Recognition of an SMI1/KNR4 family protein from Serratia by a helical minibinder

The site on this Serratia SMI1/KNR4 family protein posed a problem of mixed chemistry. Built largely from loops, it set aromatic and aliphatic side chains among charged ones, so a partner had to cover nonpolar surface while accommodating groups that are costly to take out of water.

The target sequence was: MTEINKAVNLFNGVCQQLGGEPNPPYQGEVNNYHFSRGIEDEQPEFWKQYGDFVRISDGIDFDGIIFHPLSKEDENNIFLNNDILSEEKGFYNEALDGFIVIGSNDTDTFVFNTENKKWEARDRIAVDYVYDSCDTLSDLIIVQMERLKKRHGL

The starting binder, of 76 residues, was: MASKRSAKRAAKEEKQRNYLQELLAEQVEEFIETGSARSARGIVAVLRQLRKLGESEVIDELLRYYERFLEEAAKQ

This is the structural model for those sequences.
């Protein structure tokens, strides 16, 4: 069992214990996408890990903790959540240049930092402030699982 | 054509300014309620973005206040 598989299963286990239901696996193709904001089209480190994640469970959305799904039918998909941050859409924040936005909680924005290849939780408003900087997506998911457990006294 | 591009850019900047002002008000309310470093960091971030849209002596004074607050908080 891979690290990402263990992390997602642990998170989903906590969600199920609290009455939630994990998302089904993503079954479509995992393809490159142009994220704008100075992000190169080729992001193999991102797609390797995020692709592995969504093949287990297509996103997470539980108790205010969100990791965006890939399914384009989902209104909260990763593509729409990055497209809205382009200069054309009025929510552009240059402090997010070079970051693929992958999710959030009530205080943080989760990103893949394409410059240093880290998976980070940054303040949702003061985005230059880093709360967590993880080597892998699995580590970031575990960090968020531990917050969820603490919130519910587990 | 050029005048339409200018008006479109000005409209975008006005929408951005209005958004930032609303966000600032929310963060200031949180700071008044909590005194937290997190809300002060949010205020500084929003003020810096507002300064880029138009310099203001008031913005500069507010930045000095909240930046000093954060410096003192970091000594704790």
């Amino acid at each position: 069992m891979t690290e990402i598989n263990k992390a997602v299963n642990l998170f989903n286990g906590v969600c199920q214990q609290l009455g939630g239901e994990p998302n089904p696996p993503y079954q479509g193709e995992v393809n490159n996408y142009h994220f704008s904001r100075g992000i190169e089209d080729e992001q193999p480190e991102f797609w390797k890990q995020y692709g592995d994640f969504v093949r287990i469970s297509d996103g997470i959305d539980f108790d205010g903790i969100i990791f965006h799904p890939l399914s384009k039918e989902d209104e909260n998909n990763i593509f729409l959540n990055n497209d809205i941050l382009s200069e054309e859409k009025g929510f552009y924040n240059e402090a997010l240049d070079g970051f693929i936005v992958i999710g959030s909680n009530d205080t943080d924005t989760f990103v893949f930092n394409t410059e240093n290849k880290k998976w980070e939780a940054r303040d949702r408003i003061a985005v230059d402030y880093v709360y967590d900087s993880c080597d892998t997506l699995s580590d970031l998911i575990i960090v968020q699982m531990e917050r969820l457990k603490k919130r519910h006294g587990l | 054509m050029a005048s339409k591009r200018s008006a479109k850019r000005a409209a975008k900047e006005e929408k951005q300014r209005n958004y930032l002002q609303e966000l600032l008000a929310e963060q200031v309310e949180e700071f008044i309620e909590t005194g937290s470093a997190r809300s002060a960091r949010g205020i500084v971030a929003v003020l810096r973005q507002l300064r880029k849209l138009g310099e203001s002596e008031v913005i500069d004074e507010l930045l000095r206040y909240y930046e000093r607050f954060l410096e003192e908080a970091a000594k704790q």

Nothing was measured in the laboratory: the structures were predicted, and each effect was judged from the modelled interface. The binder's first helix lay against target Phe91, Tyr92 and Ile125, and its second against Glu94, Thr107, Ala126, Tyr129 and Tyr131. Each round made substitutions in the binder and compared the variant with the running best.

Round 1 tested Leu23Met/Arg41Gln. Leu23, in the first helix, had rested on target Ile125, while Arg41, in the second, lay against Tyr129 and hydrogen-bonded to Tyr131. Computed binding went down. The variant could not be placed reliably, and neither substitution could be blamed alone.

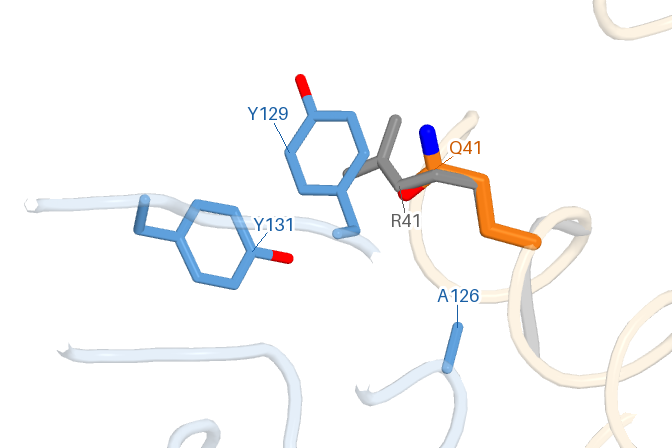
Arg41Gln laid onto the earlier pose near target Ala126, Tyr129 and Tyr131, with the old side chain gray, the new one orange and target residues blue. Here and below, any dashes link polar atoms that lie close in one sampled model; the description keeps to bonds found in a majority of the models.

In round 2, Arg38Met replaced a second-helix arginine that touched target Thr107. The substitution was expected to reduce affinity. No dependable binding mode emerged, leaving the cause unclear.

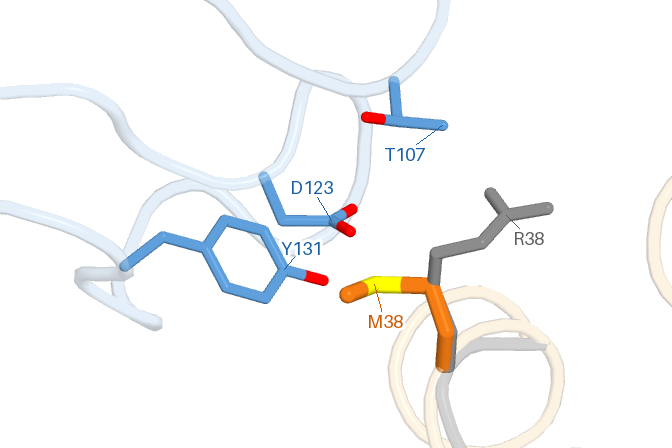
Arg38Met laid onto the earlier pose beside target Thr107, Asp123 and Tyr131.

Round 3 exchanged the same Thr107-contacting arginine for a branched side chain, Arg38Leu. Again computed binding fell, and the pose was uncertain. Both results suggested that this version of the binder relied on the arginine's charge or polar tip.

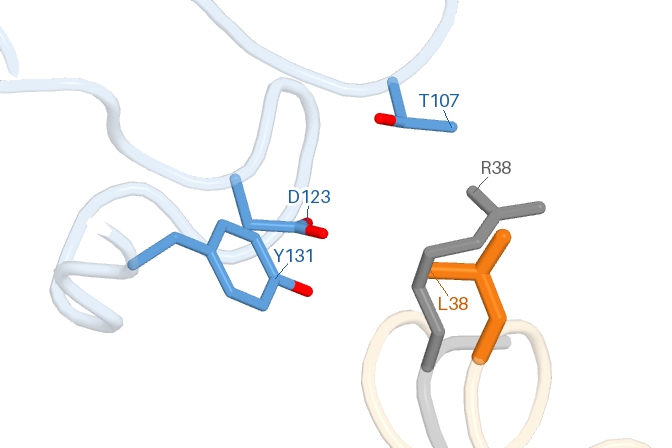
Arg38Leu with target Thr107, Asp123 and Tyr131.

Round 4 introduced Gly42Arg in the second helix, where the glycine had only grazed target Ile125 and Ala126. Computed binding went up, and the variant became the running best. Arg42 packed against Asp123 and Ile125, formed a salt bridge with Asp123 and hydrogen-bonded to the Thr107 backbone. Filling the space and pairing the charges probably outweighed the loss of binder Arg41's hydrogen bond to Tyr131.

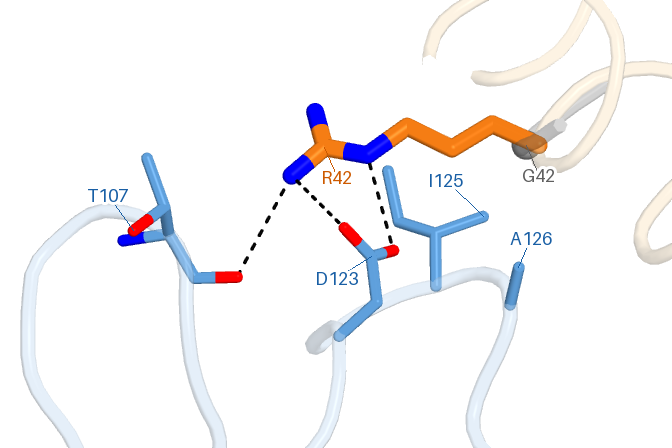
Gly42Arg with target Thr107, Asp123, Ile125 and Ala126.

Lys12Leu, in round 5, altered a first-helix lysine that scarcely reached target Glu88. It was expected to enhance affinity and was carried forward. Leu12 settled against Glu88 and Lys89, presumably using the nonpolar stretches of their side chains, and removed a positive charge near Lys89.

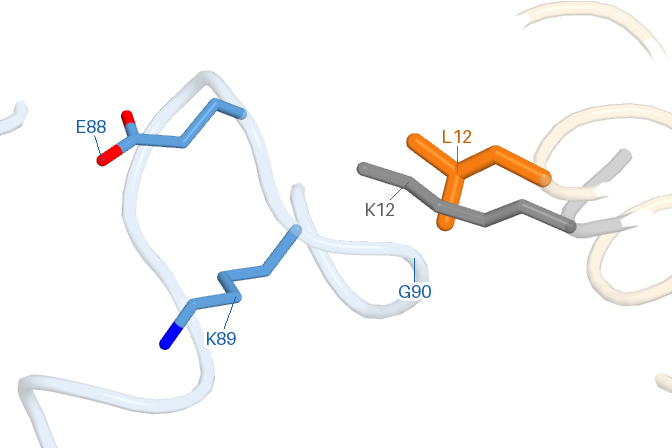
Lys12Leu with target Glu88, Lys89 and Gly90.

Round 6 combined Leu12Met/Lys52Glu. Leu12 had lain on target Glu88 and Lys89, and Lys52, in the second helix, had formed a salt bridge with Glu94. The pair lowered computed binding. Met12 only brushed the loop, and Glu52 kept no lasting contact. Looser packing and repulsion from Glu94 were both plausible causes.

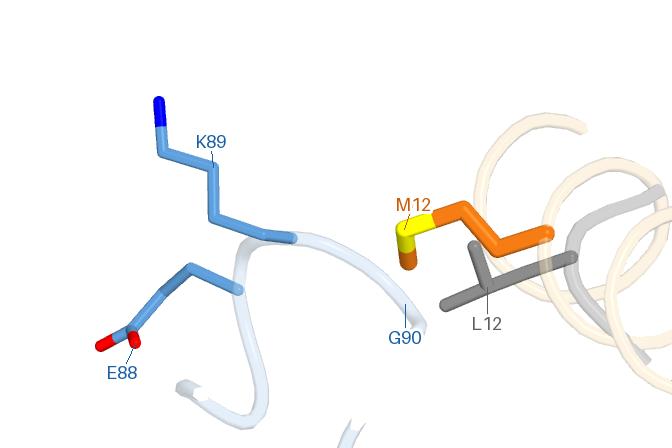
Leu12Met with target Glu88, Lys89 and Gly90.

Round 7 made Lys15Ile at a first-helix position with no persistent target contact. Computed binding was essentially unchanged, and the lysine stayed. Ile15 just reached target Gly90, apparently too lightly to matter.

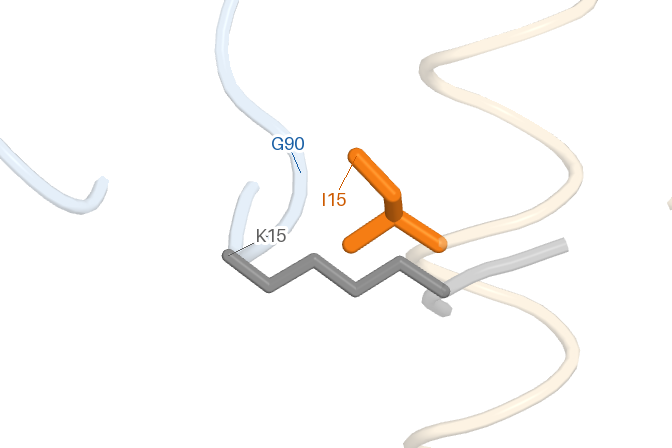
Lys15Ile with target Gly90.

In round 8, Arg41Leu replaced the arginine lying against target Tyr129. A reduction in affinity was predicted. Leu41 still packed on that ring, so contact alone seemed insufficient. Arginine may have offered a cation–π interaction, or a charge suited to this acidic region.

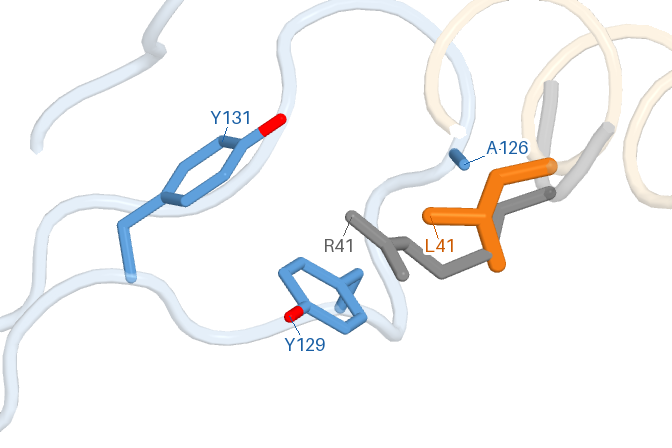
Arg41Leu with target Ala126, Tyr129 and Tyr131.

Round 9 tested Tyr19Ala in the first helix. The tyrosine had touched target Phe91 at the start but had no consistent contact in the running best. Computed binding declined. Ala19 now met Phe91, while binder Leu12 lost its contact with Lys89, hinting that the smaller residue let the helix shift.

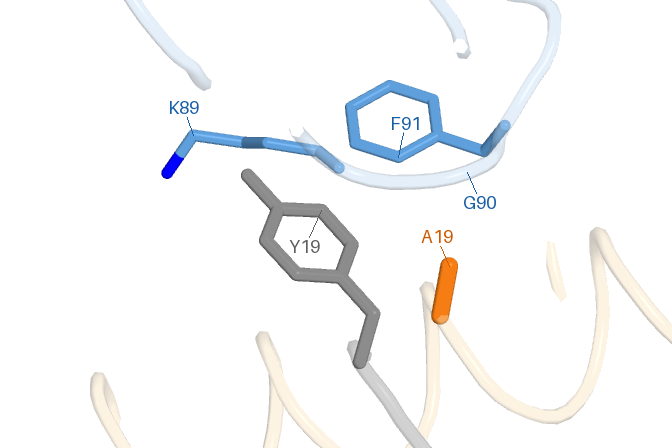
Tyr19Ala with target Lys89, Gly90 and Phe91.

Round 10 paired Gln16Asn/Arg41Trp. Gln16, in the first helix, had lightly touched target Gly90 and Tyr92, and Arg41 lay on Tyr129. Computed binding dropped steeply. Asn16 hydrogen-bonded to the Gly90 backbone and packed against Gly90 and Phe91, and Trp41 stayed on Tyr129. However, binder Leu12 lost Lys89 and binder Arg38 lost Thr107, suggesting that the new contacts came at the expense of the wider fit.

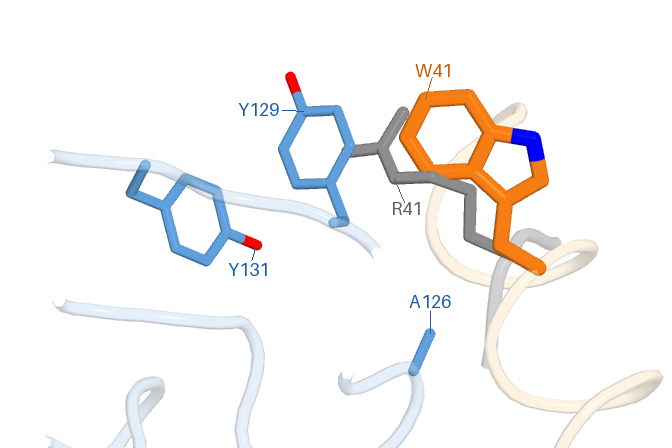
Arg41Trp with target Ala126, Tyr129 and Tyr131.

Gln49Glu, in round 11, changed a second-helix glutamine that only skimmed target Asn93. It was expected to reduce affinity greatly. Glu49 made no stable contact, and binder Arg38 lost a hydrogen bond it had by then formed to Tyr131. Because the side chains are nearly the same size, the likely cause was negative charge, perhaps repelled by target Glu94.

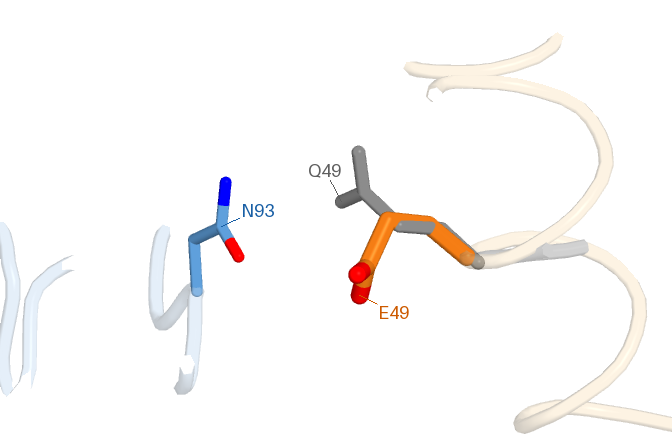
Gln49Glu with target Asn93.

Round 12 made Arg38Asp, where the arginine had touched target Thr107 and hydrogen-bonded to Tyr131. Computed binding went sharply down. Asp38 hardly reached Tyr131, and binder Arg42 lost its hydrogen bond to the Thr107 backbone. A short acid was probably ill suited to the neighbourhood of target Asp123.

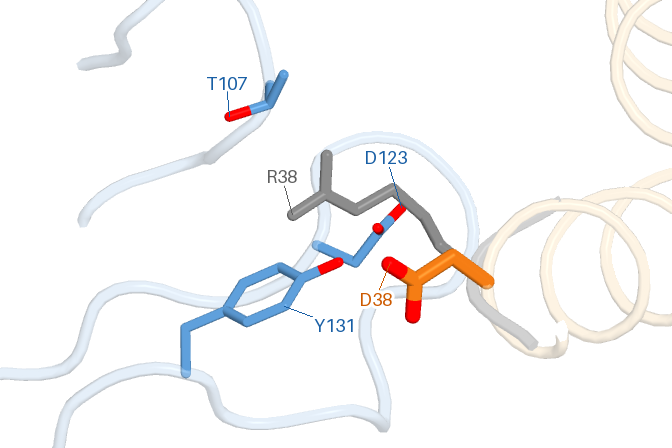
Arg38Asp with target Thr107, Asp123 and Tyr131.

Round 13 combined Arg38Met/Lys52Arg. Arg38 had engaged target Thr107 and Tyr131, and Lys52 had been paired with Glu94. Computed binding rose, and both substitutions entered the running best. Met38 packed against Asp123, Tyr129 and Tyr131, and Arg52 against Tyr92 and Glu94, though without the salt bridge. Binder Arg42 lost its hydrogen bond to Thr107. Neither substitution could be credited alone, but the contrast with round 2 suggested that Arg42, by supplying positive charge near Asp123, had freed position 38 for nonpolar packing.

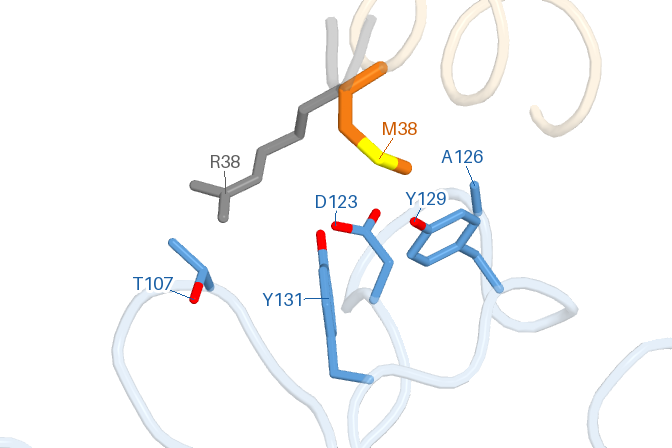
Arg38Met with target Thr107, Asp123, Ala126, Tyr129 and Tyr131.

Round 14 tested Gln27Phe/Met38Trp. Gln27, in the first helix, had rested on target Ile125, and Met38 on Asp123, Tyr129 and Tyr131. A large loss of affinity was predicted. The complex could not be modelled with confidence; either bulky ring may have crowded the interface.

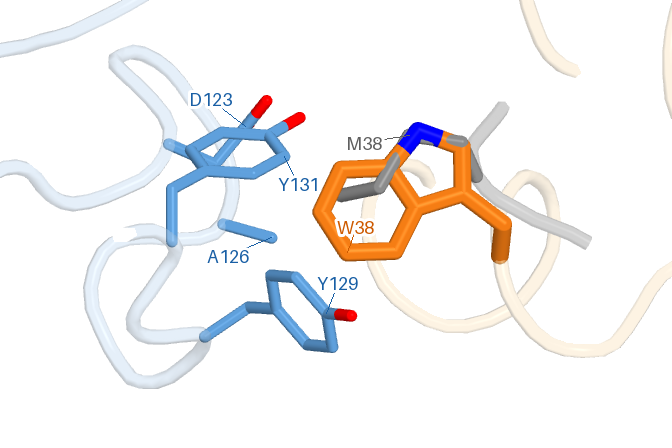
Met38Trp with target Asp123, Ala126, Tyr129 and Tyr131.

In round 15, Arg42Pro replaced the arginine that touched target Ile125 and formed a salt bridge with Asp123. Computed binding fell heavily, and no reliable pose remained. Proline could not keep the ion pair and, lacking a backbone amide hydrogen, probably also disturbed the helix.

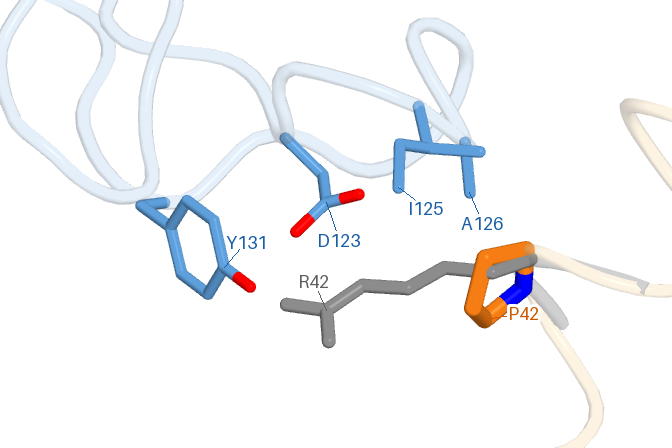
Arg42Pro laid onto the earlier pose beside target Asp123, Ile125, Ala126 and Tyr131.

Round 16 made Gln49Arg/Arg52Lys. Gln49 now packed against target Asn93, and Arg52 against Tyr92 and Glu94. Predicted affinity held about level, so the running best stood. Arg49 kept the Asn93 contact and hydrogen-bonded to the Tyr92 backbone, while Lys52 restored the Glu94 salt bridge. The arrangements seemed comparable, although opposing effects could have cancelled.

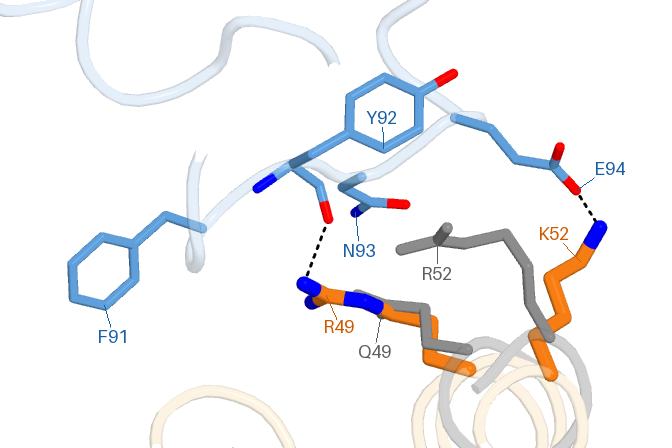
Gln49Arg/Arg52Lys with target Phe91, Tyr92, Asn93 and Glu94.

Round 17 tested Tyr19Arg/Arg41Asn, with Tyr19 again lying on target Phe91 and Arg41 on Tyr129. The pair was expected to reduce affinity severely. No trustworthy pose was found. Disturbing aromatic contacts on both helices may have been responsible, but the two effects could not be separated.

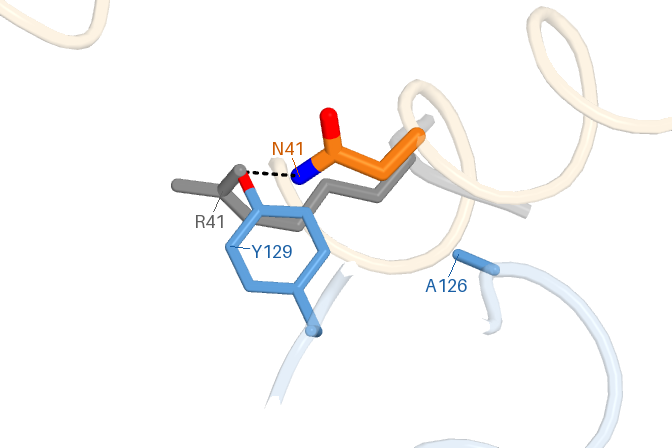
Arg41Asn with target Ala126 and Tyr129.

The best design overall came from round 13 and carried Lys12Leu/Arg38Met/Gly42Arg/Lys52Arg. Its interface was confidently modelled, and its computed binding was far above that of the start.

Its sequence was: MASKRSAKRAALEEKQRNYLQELLAEQVEEFIETGSAMSARRIVAVLRQLRRLGESEVIDELLRYYERFLEEAAKQ

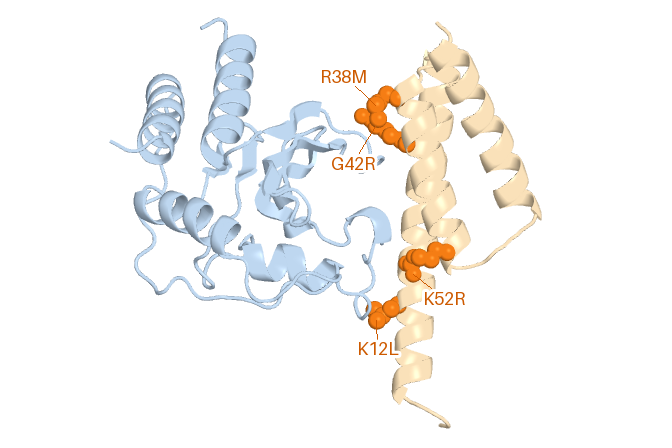
The final complex, with the target pale blue, the binder pale orange and the side chains that differ from the start as orange spheres.

On the binder's second helix, the predictions favored Arg42 paired with target Asp123, Arg41 on Tyr129, and a basic residue at position 52 facing Glu94. Flexible, nonpolar Met38 suited the two tyrosines, Tyr129 and Tyr131, but was favored only in a design that also held Arg42. On the first helix, they favored Leu12 against the Glu88–Gly90 loop, where it finally rested on Gly90, and Tyr19 near Phe91. Binder Gln16 hydrogen-bonded to the Tyr92 backbone, Leu23 and Gln27 covered Ile125, and Ala45 met Ala126, though none of these was tested alone. The predictions disfavored acids at binder positions 38 and 49, proline at 42, alanine at 19 and every variant that replaced Arg41. On the weaker evidence of paired substitutions, they also argued against an acid at 52 and large rings at 27 and 38.